A minibinder for the loops of an IS200/IS605 family transposase

The binder covers a patch of loops on the target, a bacterial IS200/IS605 family transposase. Hydrophobic side chains lie there among arginines and other polar residues, and the binder, 66 residues long, meets them with its three helices. Every structure and binding outcome here is a computed prediction, with no affinity measurement behind it.

Target sequence: MPVRIYAHLTWTTFARLPLIDASIAAFLEKFLGAECERQGTRMLAVEIVRDHVHLLIELPAAYNVPRLVQGLKGASARIANRDHIARHESLRWAQGYDLRSVGQRQLTTVEAYVRNQPAHHKGRGREGRESAPAEPVR

Starting binder sequence: FSEYERLVEEVRSMSRREKLRMLPIAQRELKREEDDGDDGDDDDEEEKMMLRFLINILIFDLIVLQ

This is the structural model for those sequences.
Amino acid sequence: MPVRIYAHLTWTTFARLPLIDASIAAFLEKFLGAECERQGTRMLAVEIVRDHVHLLIELPAAYNVPRLVQGLKGASARIANRDHIARHESLRWAQGYDLRSVGQRQLTTVEAYVRNQPAHHKGRGREGRESAPAEPVR
Amino acid sequence: FSEYERLVEEVRSMSRREKLRMLPIAQRELKREEDDGDDGDDDDEEEKMMLRFLINILIFDLIVLQ
């Protein structure tokens, strides 16, 4: 356990359309957790809103970010649509993602920030237009 | 690439079924933005313009090209 690499991973829906409802969010929480585990990545926190996803993750020493993202984004949309979890087969992600390293000293703070995005910090999105220092997403 | 060029490329990669599903979603979101966006002119206008563009290329592909 000598290697500890933490990251905040974020991506959005196609055209930021509100494609994630409660049923899709529940599926994503389970799927993304399982896919992280399959790739040797520990999912420390997840937050899913109508148009984007936040993950706080711990990467293995031999990590491969492109492969991880392909498994998280590509497979999730395909399976949600194929298995009719997305009611009209409408789940589609925008191209790209944002990944930023997280220092171990800041891990608890970032974890709490991710877990509370919809309750406290999401309210300042469109209405407030004010960003937290060290903007964790975008 | 501009965001508009990226949208064109993404729409071109969509199946007819996907385009048919996305069109009403985009139209509904545009109406929501038109109802809510009176006071946020710069960002709201950009979002509305992007949604209108998306709707137009979806309609074009569904009716004119396919």

In the starting model, binder residues L7 and E10 on helix 1 and L54 on helix 3 gather around target F14. From helix 2, M22 rests against target L19, S90 and R92, and I25 against target L17 and L19. Binder E29 lies over target L17 and P18 and forms a salt bridge with target R50, which also has the like charge of binder R32 nearby. Target R92 makes a hydrogen bond with binder S13 and a salt bridge with binder E18, while binder R21 engages target H88 and E89.

All substitutions are in the binder. Each mutant is made from, and compared with, the parent sequence, meaning the best design up to that point.

1. Are G37P and L51E together deleterious to binding? Yes, they are predicted to be. Loop position 37 makes no lasting contact as glycine or proline. On helix 3, L51 only grazes target L17, whereas E51 presses against it, putting a charge beside a hydrophobic side chain. The binder moves: it gains contacts with target A15 and A94, but M22 leaves target L19 and S90, and R21 nears the like charge of target R92. Either the new charge or a stiffer loop could be responsible, and neither substitution is kept.

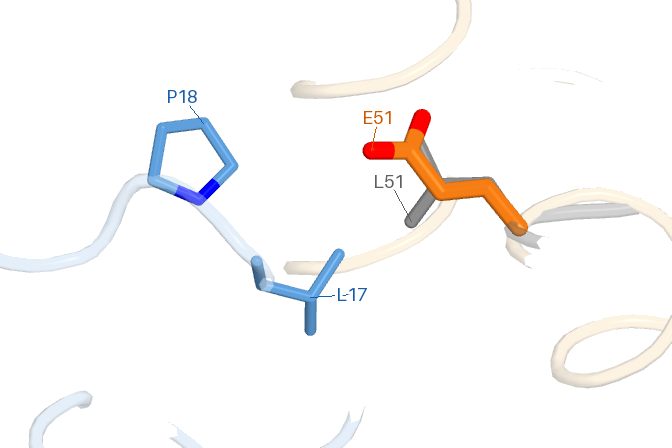
L51E near target L17 and P18, with the old binder laid onto the new pose; in the close-ups the old side chain is gray, the new one orange and target residues blue. Dashes in these pictures mark polar contacts in a single prediction; a bond that most other predictions lack is treated as absent in the text.

2. After L7F and D36I, does the binder hold the target more or less avidly? Less avidly, the prediction says. F7 on helix 1 lies against target F14 just as leucine does, so the aromatic ring finds no new partner. Position 36 on helix 2 stays clear of the target either way. The contacts do not explain the loss, and the parent sequence stands.

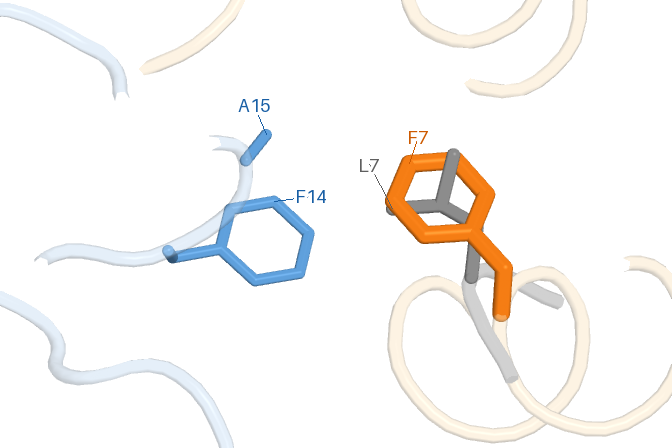
L7F with target F14 and A15.

3. Does the I25M mutant lose affinity for the target? Yes, a large loss is predicted. In the parent sequence, I25 on helix 2 nestles against target L17 and L19; with methionine, the binder cannot be placed reliably on the target. Both side chains are hydrophobic, so shape is the likely issue: compact, branched isoleucine may fit these leucines in a way that longer, more flexible methionine cannot. I25 stays.

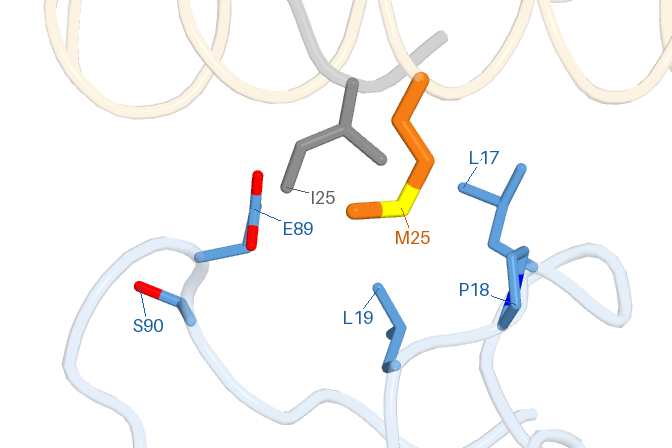
I25M with target L17, P18, L19, E89 and S90.

4. What is the expected binding outcome of E47R? Probably improved binding. E47 on helix 3 has no stable partner, but arginine reaches the target loop, hydrogen bonds to the backbone of A15 and R16, and lies along R16. Arginine is long and donates hydrogen bonds, which suits exposed backbone carbonyls. That appears to outweigh both the like charge of target R16 and the lost contact between binder M22 and target S90. E47R joins the parent sequence.

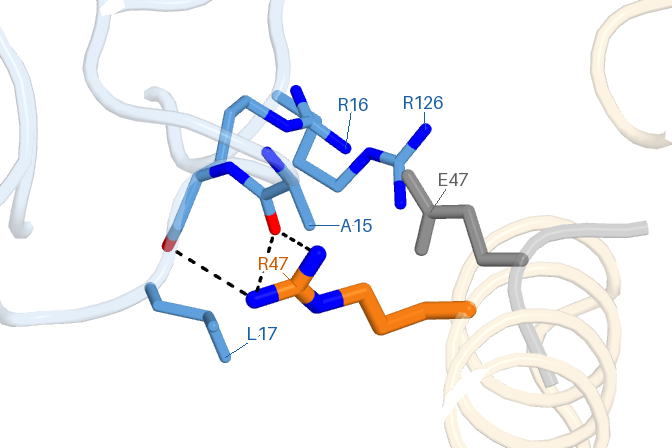
E47R with target A15, R16, L17 and R126.

5. Is the combination of S13G and R47Y deleterious? No, it is predicted to be neutral. Glycine on helix 1 gives up the hydrogen bond from S13 to target R92. Y47 keeps the bonds to the backbone of target A15 and R16 and still rests along R16, now without charge repulsion. This suggests that reach and hydrogen bonding matter more than positive charge at 47, although a gain there could mask a cost at 13. The parent sequence is unchanged.

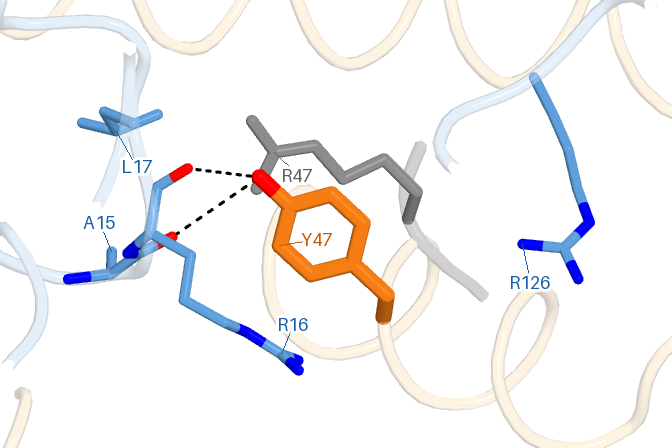
R47Y with target A15, R16, L17 and R126.

6. With M22V and R47A, does the binder bind more or less avidly? Much less avidly, it seems from the model. M22 on helix 2 spans target F14 and L19 in the parent sequence, but the shorter valine reaches only F14. Alanine at 47 loses all of arginine's hold on target A15 and R16. Both truncations plausibly contribute, in unknown shares, and both are discarded.

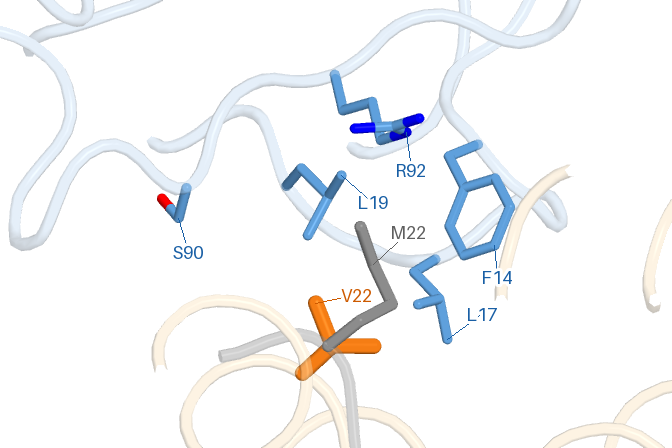
M22V with target F14, L17, L19, S90 and R92.

7. Does the E29G mutant lose affinity? Yes, it is computed to lose a great deal. E29 lies across target L17 and P18, while glycine merely brushes P18 and may also loosen helix 2. The binder settles differently, and M22 and I25 both part from target L19. New links, from binder R6 to target Q95 and binder D43 to target R16, do not compensate. The glutamate seems to help seat helix 2 on the hydrophobic loop, and it is retained.

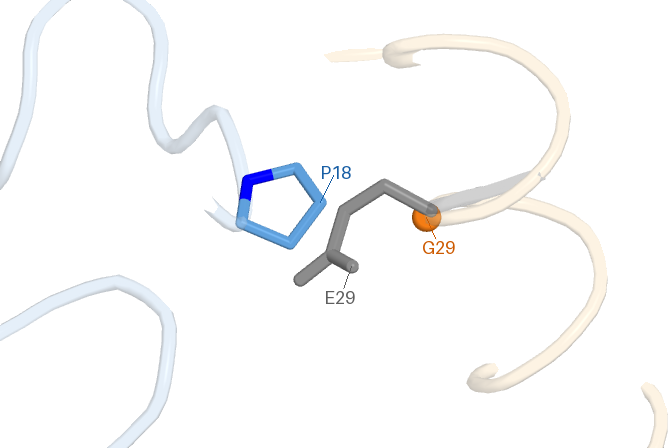
E29G with target P18, the old binder laid onto the new pose.

8. What is the expected outcome of M22W, R32E and R47E together? Probably greatly diminished binding. No dependable arrangement of the complex emerges, so the new contacts cannot be read. Tryptophan may be too bulky for the place M22 occupies by target F14 and L19, and E47 undoes an earlier gain. R32E would remove a like charge near target R50, but any benefit is hidden. None of the three is carried forward.

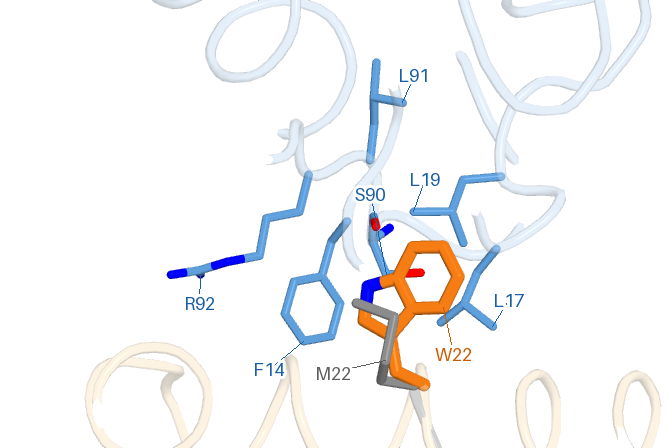
M22W with target F14, L17, L19, S90, L91 and R92, the mutant laid onto the earlier design's pose.

9. Are F1M and R6E deleterious to binding? No, they are predicted to be advantageous. The binder's first residue makes no steady contact in either form, and position 6 on helix 1 only skims target Q95 before and after. The visible difference is a turn further along, where binder E10 gains a hydrogen bond to Q95. The pair may let helix 1 settle better, but the effect is indirect and cannot be assigned to either. Both enter the parent sequence.

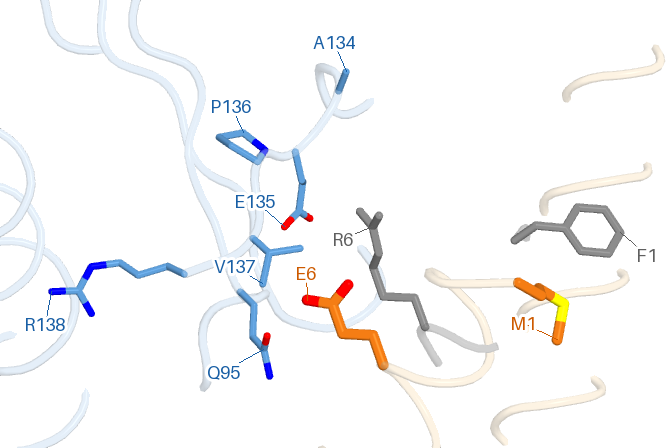
R6E and F1M with target Q95 and A134 through R138.

10. After E6Y, does the binder bind more or less avidly? Apparently neither; predicted binding is about the same. Where glutamate scarcely meets target Q95, tyrosine rests against it and hydrogen bonds to its backbone. Added contact at this edge evidently need not bring a gain, and position 6 does not seem to require a negative charge. E6 remains.

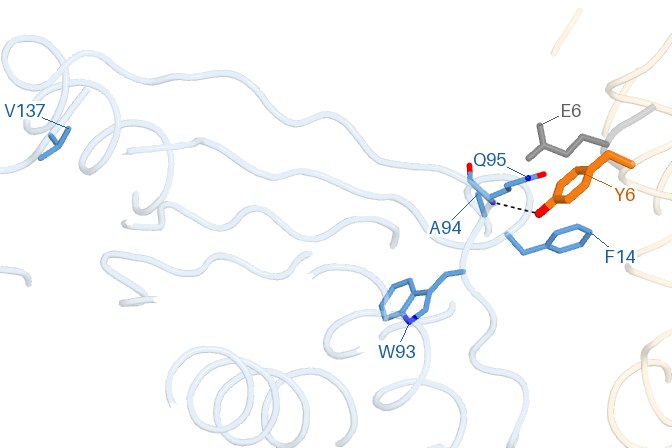
E6Y with target F14, W93, A94, Q95 and V137.

11. Does the mutant with L7M, E29D and R32K lose affinity? Yes, the model predicts a loss. M7 still touches target F14, and K32 still holds a positive charge near target R50. The clearest difference is at 29: aspartate, one carbon shorter, keeps target P18 but loses L17 and the salt bridge with R50. Binder R21 also drops its bond to the backbone of target H88. A need for length at 29 would agree with E29G, though this mutant does not isolate it. The parent sequence stands.

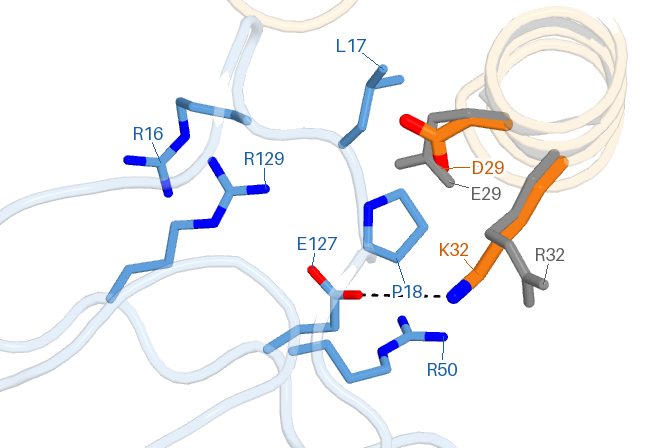
E29D and R32K with target R16, L17, P18, R50, E127 and R129.

12. What is the expected binding outcome of E18G with R47N? Probably much weaker binding. Glycine on helix 2 removes the salt bridge from E18 to target R92. Asparagine can donate hydrogen bonds, but appears too short to reach target A15 and R16, and only grazes target R124. The binder is displaced, trading the bond between its E10 and target Q95 for one between its R17 and target H88. Either substitution could be costly, and neither is kept.

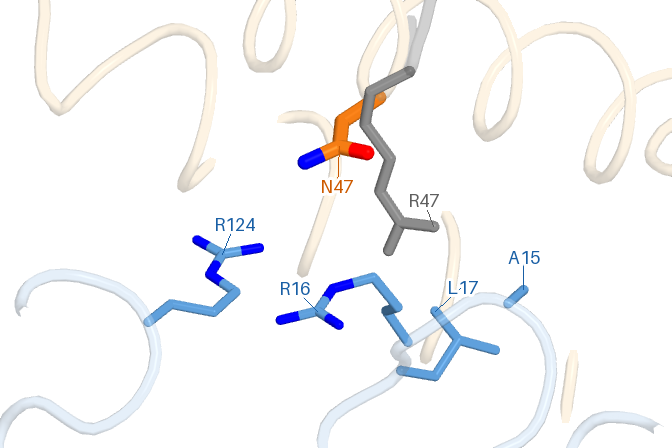
R47N with target A15, R16, L17 and R124.

13. Is E46R deleterious to binding? No, it is neutral in the prediction. Position 46 on helix 3 has no lasting contact as either residue, and the only change seen is that binder I25 eases away from target L17. The same swap helps at neighboring 47, so that gain probably comes from placement rather than overall charge. The parent sequence keeps E46.

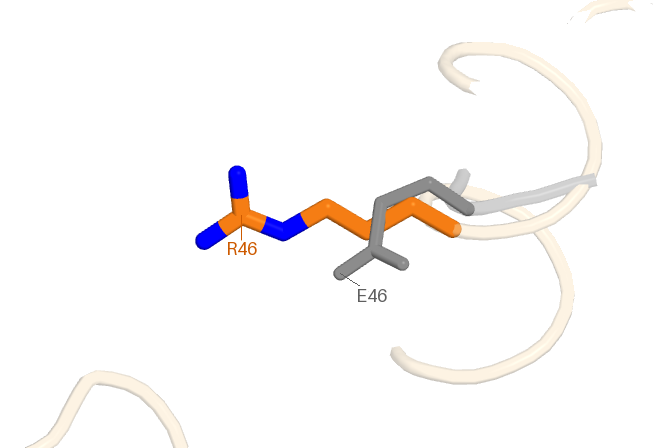
E46R, with no target residue close enough to be drawn.

14. After E18D and R47K, does the binder bind more or less avidly? Less avidly, by the computed result. Both charges are conserved, and D18 still pairs with target R92. Lysine, however, bonds only to the backbone of target R16, loses A15 and comes near the like charge of target R50. The binder shifts, breaking the hydrogen bonds from its E10 to target Q95 and its S13 to target R92. Geometry appears to matter beyond charge at one or both positions, and E18 and R47 stay.

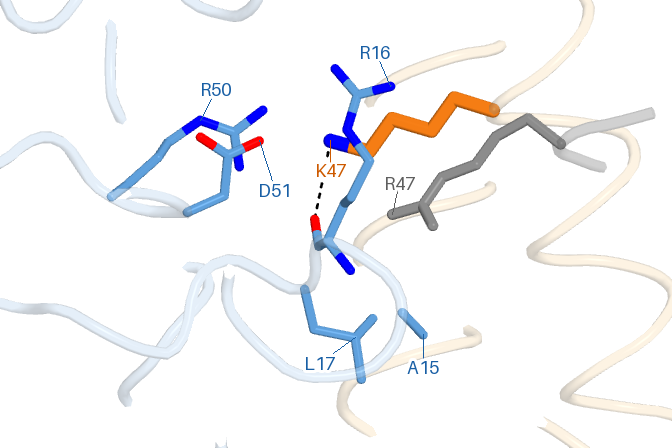
R47K with target A15, R16, L17, R50 and D51.

15. Does the mutant with E10K, E29Q and R47A lose affinity? Yes, the predicted loss is large, and the model finds no trustworthy placement for the binder. In the parent sequence, E10 touches target F14, bonds to Q95 and pairs with R92, which lysine would be expected to repel. Glutamine at 29 cannot form the salt bridge with target R50, and alanine at 47 lacks arginine's reach. The blame cannot be divided, and all three are dropped.

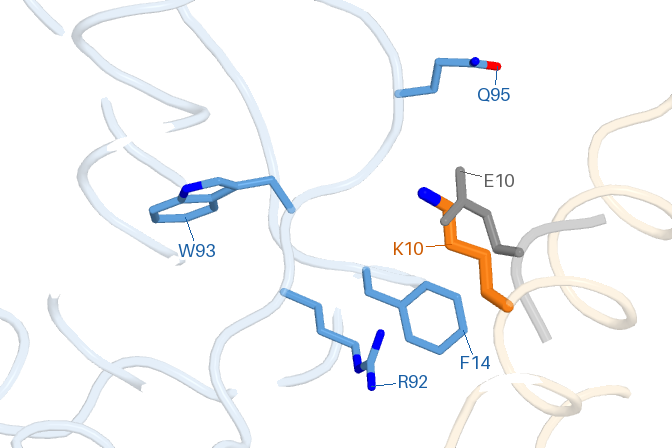
E10K with target F14, R92, W93 and Q95.

16. What is the expected outcome of L7Y, E33V and D36E together? Probably improved binding. Y7 keeps leucine's contact with target F14 and extends to A15. On helix 2, positions 33 and 36 lose only faint contacts with target R129 and R126. Binder E6 gains a bond to the backbone of target Q95, while R21 loses its bond to target H88 and M22 leaves target F14. Tyrosine's extra reach is a plausible cause, since F7 and M7 touch only F14, but it is never tested alone. All three join the parent sequence.

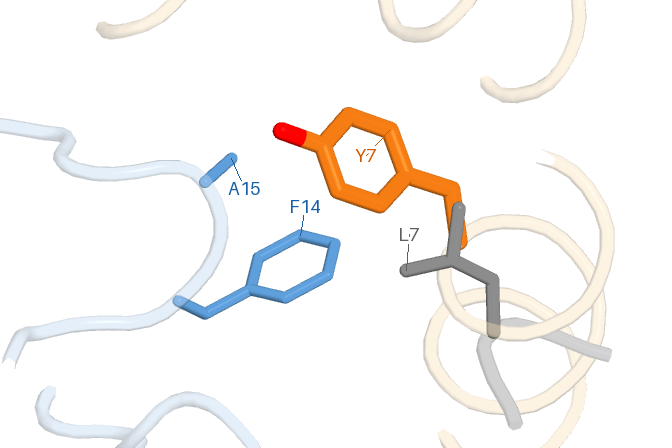
L7Y with target F14 and A15.

17. Are K19A, M22I and G40D deleterious together? Yes, they are predicted to be strongly so. Binder positions 19, on helix 2, and 40, in a loop, stay off the target before and after. M22 rests on target L17, whereas isoleucine only skirts F14, L17 and S90. Binder Y7 loses target F14 and E6 loses Q95, although E10 gains contact with target A94 and Q95. As with valine, a shorter, branched residue may fill position 22 poorly, but the other substitutions could affect the fold. None is kept.

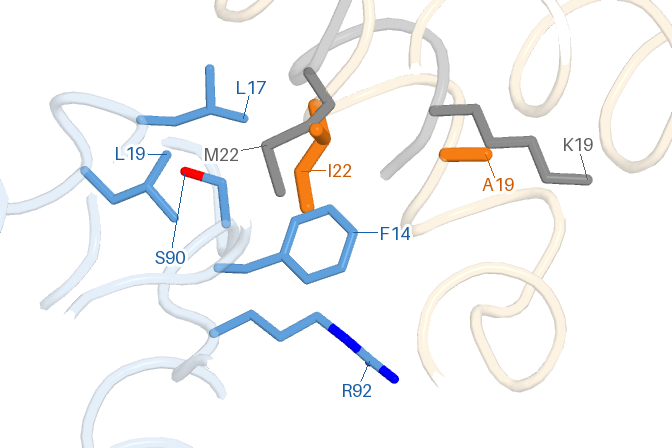
M22I and K19A with target F14, L17, L19, S90 and R92.

The best design is the mutant from paragraph 16, carrying F1M, R6E, L7Y, E33V, D36E and E47R. It is predicted to bind far better than the starting binder, and its interface is modelled with confidence.

Final binder sequence: MSEYEEYVEEVRSMSRREKLRMLPIAQRELKRVEDEGDDGDDDDEERKMMLRFLINILIFDLIVLQ

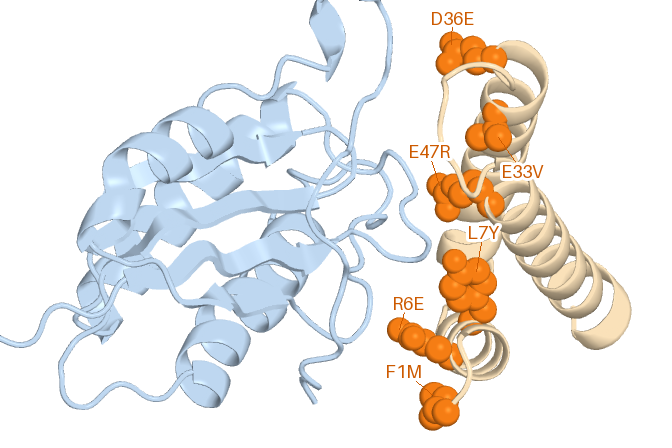
The whole final complex, with the target pale blue, the binder pale orange and side chains that differ from the start as orange spheres.

The predictions favor a closely fitted cover for the target's hydrophobic loop residues. Binder Y7, E10, M14 and L54 surround target F14, while M22, I25 and E29 cover the stretch from target L17 to L19. Branched isoleucine is preferred to methionine at 25. Methionine looks best at 22, though its replacements all come with other substitutions.

Around this core, the models favor a long hydrogen bond donor at binder position 47, arginine or perhaps tyrosine, to reach the backbone of target A15 and R16. They also favor glutamate at 29, facing target R50, and at 10 and 18, facing target R92; the evidence for the latter two comes only from combined mutants. Binder positions 6 and 46 appear more tolerant.

The predictions argue against shortening the side chains at 29 and 47, and more tentatively against a bulky or branched residue at 22, a positive charge at 10, or a charge at 51 beside target L17. On this surface, keeping a residue's charge or hydrophobicity is not expected to be enough unless its reach and shape also fit.